The target is ribonuclease P protein component 3 from an unclassified Candidatus Bathyarchaeota archaeon, or possibly one domain of it. Ribonuclease P is the enzyme that trims the 5′ ends of precursor tRNAs.

Target sequence: MRKYIDLHFRPSTPDKVKEMLTLASELGYGQVASTIQATGVDSRITIAARLDLEAKRSRELLDALNKSRRRFDIIAVKCLTKEVARQAAKDDRVDILKFPDDPTLRKHNWLDHHEAELVEGTERAYEVDACDLIANSPTHLAKVINQIKRDLAVAAKHDINIILSSGASTPLAMREPRALTALASLLDIEEDCATDMISTIPEAILRRNRAKLEEEL

Starting design, a 64-residue minibinder: MDKEARDYIVKLFRKYFEALEEKTEKGQRKAEFLLRGAVILAEMAGMTEEEVEELIKEVEEEEK

In silico complex, binder last:
């Protein structure tokens, strides 16, 4: 009954886009977002255009956002520094905040209460990305999970939306909806909440951006 | 395998057995959700299917 949505396909080549969209339909997704588009794609499911941005300085981020305006349906920022995290949180063009899964990059950079205050009350979300989590070193897995849980505690206190995404670059890295939600059990998230994180929550992000586009026209 | 990662996997299996003890439809659904997550985490940690099965048996014996 629910429409399942994976907001993070990052195909390594255009050929993979077609293969991944076919599989996504077979796995039961009704909508996806991809960083690369392909021509002549079967439209059995809806595909949104996603931009992934990384920046170490606020000026870099702002320049990239200005340059990207109206070209993408959703924009995600991987916050490599506190400066960028703060800037991304206050700019409503940013739909998705990501933080590094590498513990060394997180020493002084996590979702804090100041950033949470800037995001609360919106459809914008914190993203947990399955492939980024899985690609991390097995020897630091517990530490990464604990760091994400710390972010989630701040997010819960401010009612910030959470989404779960595959981050898949190939069909082999994709996960069917129930497998994707099961990652939430690692984070002490209940199944009903996890289902929303791959359905109603990402749907609201996409609707928000449709409304923004219409307002600007 | 990192000892802390193994401890997380064991924690999930304990919650799995706890959910099974409810013997309700809700408890069974929760148990399935927890098991799926534990298997994913074990795969991420590099465990073989045989190692996972062995660990489940160890946890089950402890929980009796």

The site is a mostly helical surface, roughly from Ile134 to Ile145 and from Leu172 to Ala194, where nonpolar side chains lie among charged ones. The binder initially meets it mainly through its second helix, with some contacts from the first. All structures and binding outcomes here are predicted, and none has been measured. Each step modifies the current lead, the best design so far, and is judged against it.

If the starting design receives G37M+I40P, it is predicted to bind the target less strongly. In the binder's second helix, Gly37 originally grazes the target's Ala182, Ser185 and Leu186, while Ile40 rests against Ala179 and Leu183. The variant cannot be placed reliably on the target. Methionine may crowd a close approach and proline may disrupt the helix, but their effects cannot be separated.

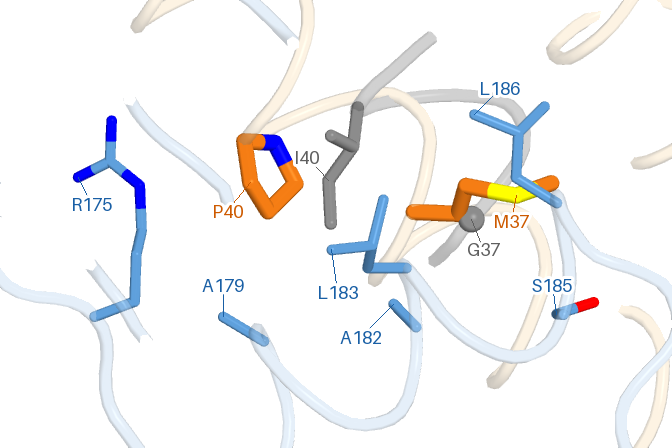
G37M+I40P near the target's Ala179, Ala182, Leu183, Ser185 and Leu186, with old side chains in gray, new ones in orange and target residues in blue. Dashes in these pictures mark polar contacts in a single prediction; the discussion ignores those that don't recur across predictions.

According to the prediction, the R36D variant binds no differently from the current lead. The binder's Arg36, on the second helix, forms a salt bridge with the target's Glu176 but also lies against the like-charged Arg178. Aspartate pairs with Arg178 instead. With both charges on offer, one salt bridge seems to stand in for the other, and the lead keeps its arginine.

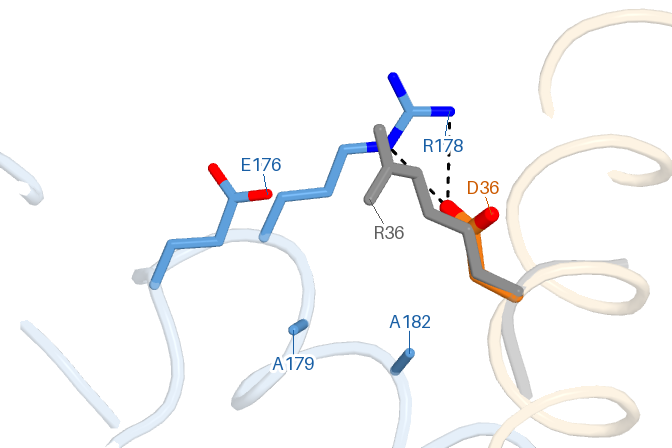
R36D with the target's Glu176 and Arg178.

Against the target, G37L+I40E makes for a worse binder in the model. The binder's contacts from Gly37 and Ile40 give way to an uncertain placement. Leucine adds bulk where there was no side chain, and glutamate brings a charge toward the target's nonpolar Ala179 and Leu183. Either could be responsible, and neither is kept.

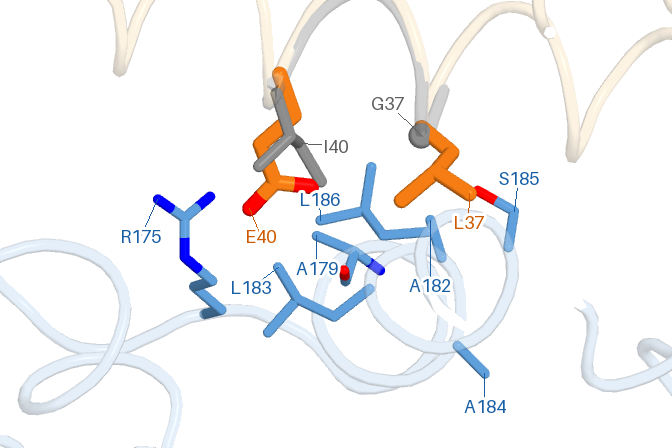
G37L+I40E, laid onto the earlier design's pose, near the target's Ala179, Ala182, Leu183, Ser185 and Leu186.

Predicted binding by the Y8A variant resembles that of the current lead. Tyr8, on the binder's first helix, leans on the target's Ile145, whereas alanine makes no lasting contact. Elsewhere, the binder's Phe33 gains the target's Thr181, and its Asp2 leaves Thr139. The ring appears dispensable in this design, though removing it brings no benefit and it stays.

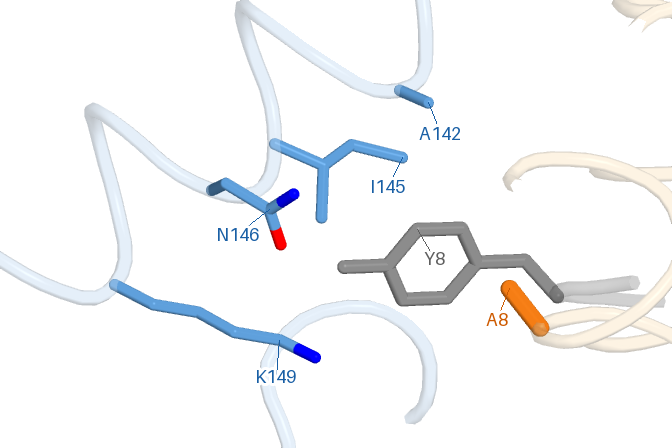
Y8A with the target's Ala142, Ile145, Asn146 and Lys149.

If the binder carries K11V, it is expected to bind just as strongly. Its Lys11, on the first helix, sits near the target's Lys149, and valine removes that meeting of positive charges without forming a steady contact. Flexible lysines can often avoid each other, so there may be little repulsion to relieve. The starting design remains the lead.

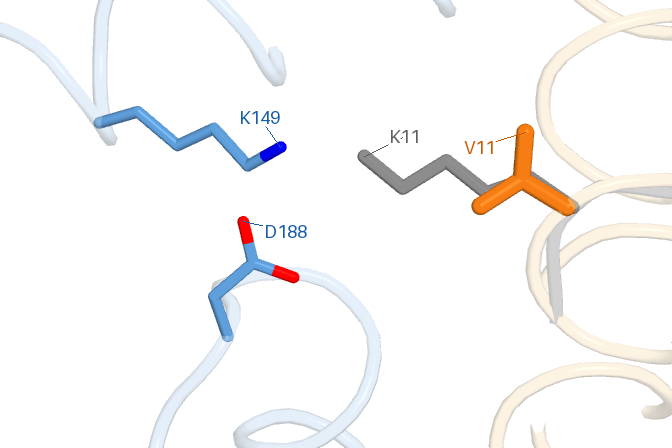
K11V with the target's Lys149 and Asp188.

The prediction has the F33L+L41M variant binding worse than the current lead. On the binder's second helix, Phe33 spreads over the target's Ala182, Ala184, Ser185, Glu190 and Glu191, and Leu41 meets Leu141 and Leu186. The variant has no dependable binding position. Both new residues are hydrophobic, which suggests that shape matters at one or both places.

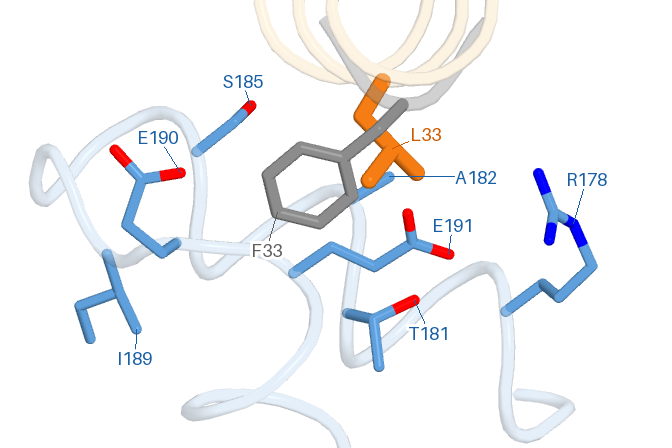
F33L with the target's Thr181, Ala182, Ser185, Glu190 and Glu191.

A45W makes for a far better binder in the model. Ala45, late in the binder's second helix, only brushes the target's Pro138, while tryptophan lies against both Pro138 and Leu141. Its broad ring probably covers nonpolar surface that alanine cannot reach. The rest of the binder adjusts: Glu4 gains a hydrogen bond to the target's Thr139 as Asp2 leaves it, Phe33 trades Ala184 for Thr181, and Arg29 loses its salt bridge to Glu191. This variant becomes the current lead.

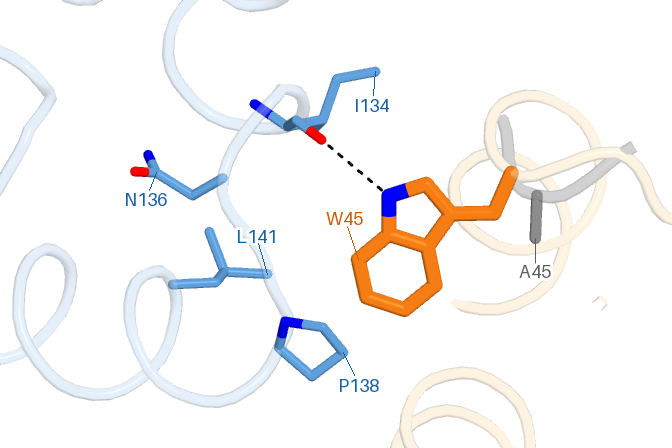
A45W, with the old binder laid onto the new pose, near the target's Ile134, Asn136, Pro138 and Leu141.

Computed binding by the E4S+F33M variant trails that of the current lead. Early in the binder's first helix, serine lacks the hydrogen bond from Glu4 to the target's Thr139 and only skims that residue and Pro138. Met33 keeps the phenylalanine's contacts with Thr181, Ala182 and Glu191, but meets Ser185 through a backbone hydrogen bond instead of close packing. The binder's Arg29 regains its salt bridge, while Leu41 slips off the target's Leu186. The cost could come from the shorter polar side chain, the missing ring or both.

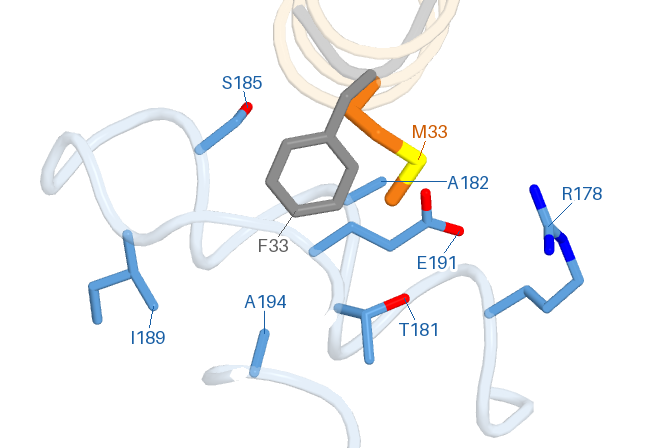
F33M with the target's Thr181, Ala182, Ser185 and Glu191.

If the lead takes M44L, it is predicted to bind more strongly. Methionine and leucine at this second-helix position both touch the target's Ile134 and Arg175, so the contacts alone do not explain the gain. Leucine is branched and less flexible, and may fill the space at a smaller cost in lost motion. It joins Trp45 in the current lead.

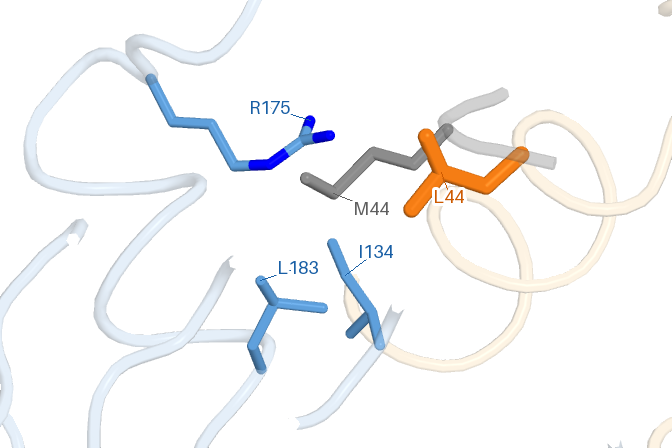
M44L with the target's Ile134, Arg175 and Leu183.

According to the prediction, the F33Y variant binds about as well as the current lead. Tyrosine preserves most of the phenylalanine's packing and adds hydrogen bonds to the target's backbone at Thr181, Ser185 and Ile189. A hydroxyl must give up water to make such bonds, which may cancel their benefit. The lead keeps Phe33.

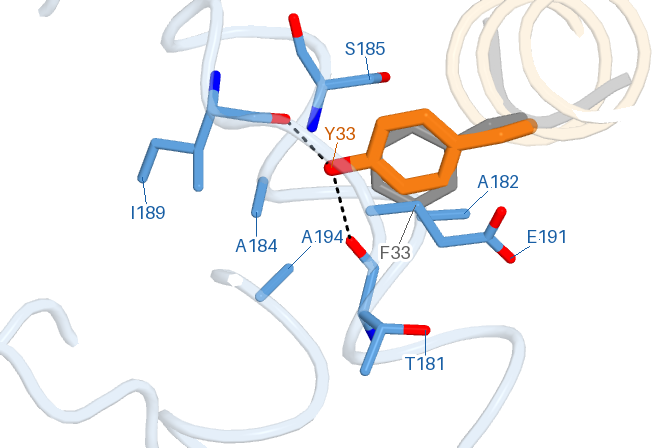
F33Y with the target's Thr181, Ala182, Ser185, Ile189 and Glu191.

Against the target, K15R makes for an essentially unchanged binder in the model. Lys15, on the binder's first helix, forms a salt bridge with the target's Asp188 while lying near Lys149. Arginine keeps the bridge without that like-charge neighbor, and the binder's Glu4 and Tyr8 pick up Pro138 and Leu141, respectively. Either positive residue seems adequate, and the replacement is not carried forward.

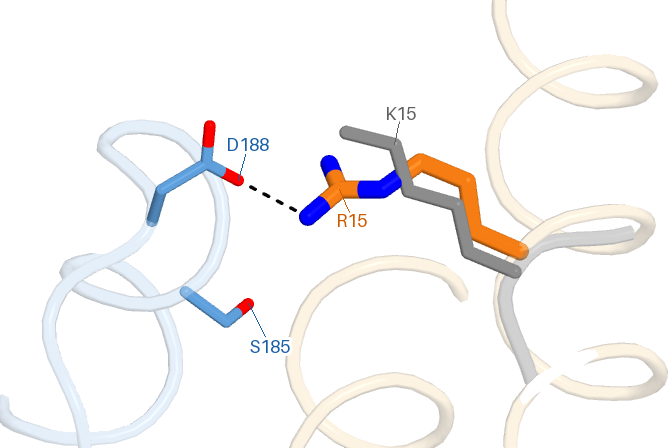
K15R with the target's Ser185 and Asp188.

Predicted binding by the Y8L variant falls behind that of the current lead. The binder's Tyr8 now touches the target's Ala142, and leucine reaches both Ala142 and Leu141. However, the binder's Glu4 loses its hydrogen bond to Thr139, Leu12 leaves Leu186, and Leu41 leaves Leu141. Since alanine is tolerated here in the starting design, the trouble may be that leucine unsettles its neighbors in this lead, more than that the ring is gone.

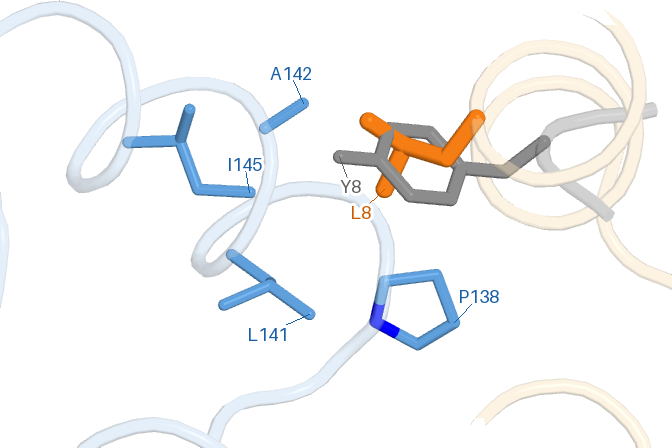
Y8L with the target's Pro138, Leu141, Ala142 and Ile145.

If the lead receives A5T+G27S, it is expected to bind less strongly. In the binder's first helix, threonine touches the target's Pro138 just as Ala5 does. Position 27, in the second helix, makes no lasting target contact as either glycine or serine. The contacts leave this loss unexplained, and neither replacement can be singled out.

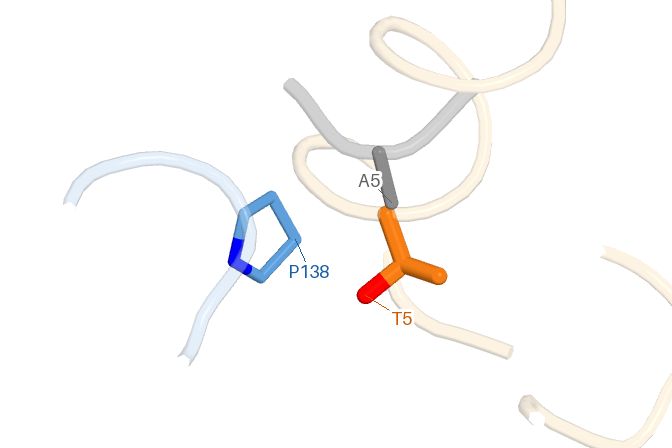
A5T with the target's Pro138.

The prediction has the F33Y+I40A variant binding better than the current lead. The binder's Tyr33 keeps the ring's packing and hydrogen-bonds to the target's backbone at Ser185 and Ile189, while Ala40 still reaches Ala179 and Leu183. On the first helix, Glu4 and Tyr8 gain the target's Pro138 as Ala5 leaves it, Glu4 adds a bond to the Thr139 backbone, and Lys15 moves away from Asp188 and Lys149. Because F33Y alone makes little difference to the same lead, I40A probably supplies the gain, perhaps in cooperation with the tyrosine. A smaller side chain may let the helix settle more comfortably. Both replacements enter the current lead.

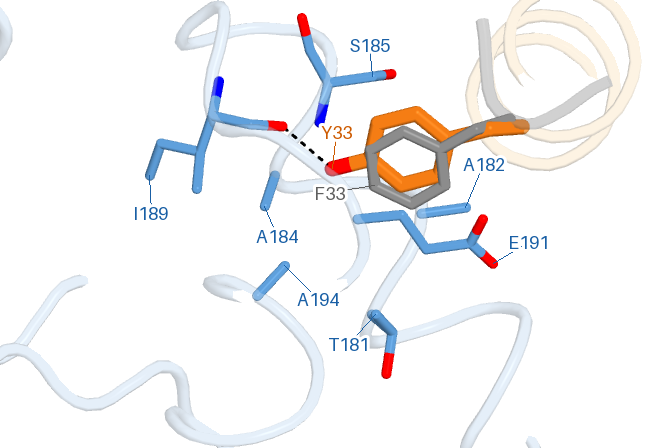
F33Y, made here together with I40A, beside the target's Thr181, Ala182, Ser185, Ile189 and Glu191.

L44P makes for a far worse binder in the model. The binder's Leu44 lies against the target's Ile134, Ala173 and Arg175, and proline retains only Ile134. Although the binder's Leu41 gains Leu141, Glu4 loses its bond to the Thr139 backbone, Tyr8 leaves Pro138, and Arg36 leaves Ala179. Proline has a short reach and no backbone amide hydrogen, so it probably both underfills the space and distorts the helix beside Trp45. Leucine stays.

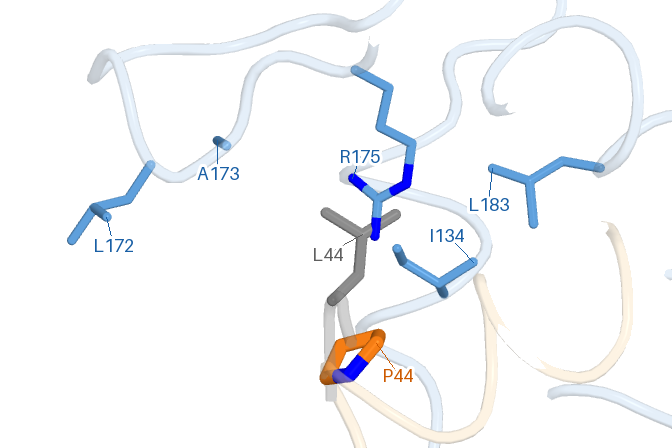
L44P with the target's Ile134, Ala173 and Arg175.

The best design overall carries F33Y+I40A+M44L+A45W. It is predicted to bind far better than the start, with a confidently modelled interface.

Final sequence: MDKEARDYIVKLFRKYFEALEEKTEKGQRKAEYLLRGAVALAELWGMTEEEVEELIKEVEEEEK

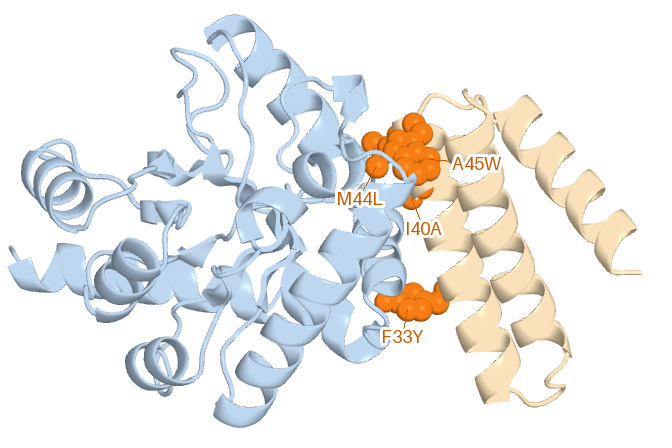
The final complex, with the target in pale blue, the binder in pale orange and the side chains that differ from the start as orange spheres.

For this target, the predictions favor a binder whose second helix carries the interface with nonpolar side chains of well-matched size. The clearest preference is tryptophan at binder position 45, which in the final model covers the target's Leu141 and hydrogen-bonds to the Ile134 backbone. Beside it, leucine at 44 suits Ile134, Ala173 and Arg175, and Leu41 meets Ile134 and Leu186. Alanine is favored at 40, facing Ala179 and Leu183, at least alongside Tyr33. At 33, an aromatic ring suits the surface around Ala182, Ser185 and Glu191. The first helix lends support, with Glu4 bonding to the target's Thr139 and Tyr8 resting on Pro138 and Leu141.

The predictions argue against proline at binder position 44 and leucine at 8. They also discourage bulk at 37, proline or glutamate at 40, and loss of the ring at 33, though each of those appears only alongside another replacement. Changes to the charged residues at 11, 15 and 36 make little predicted difference, so the fit of the nonpolar side chains deserves attention first.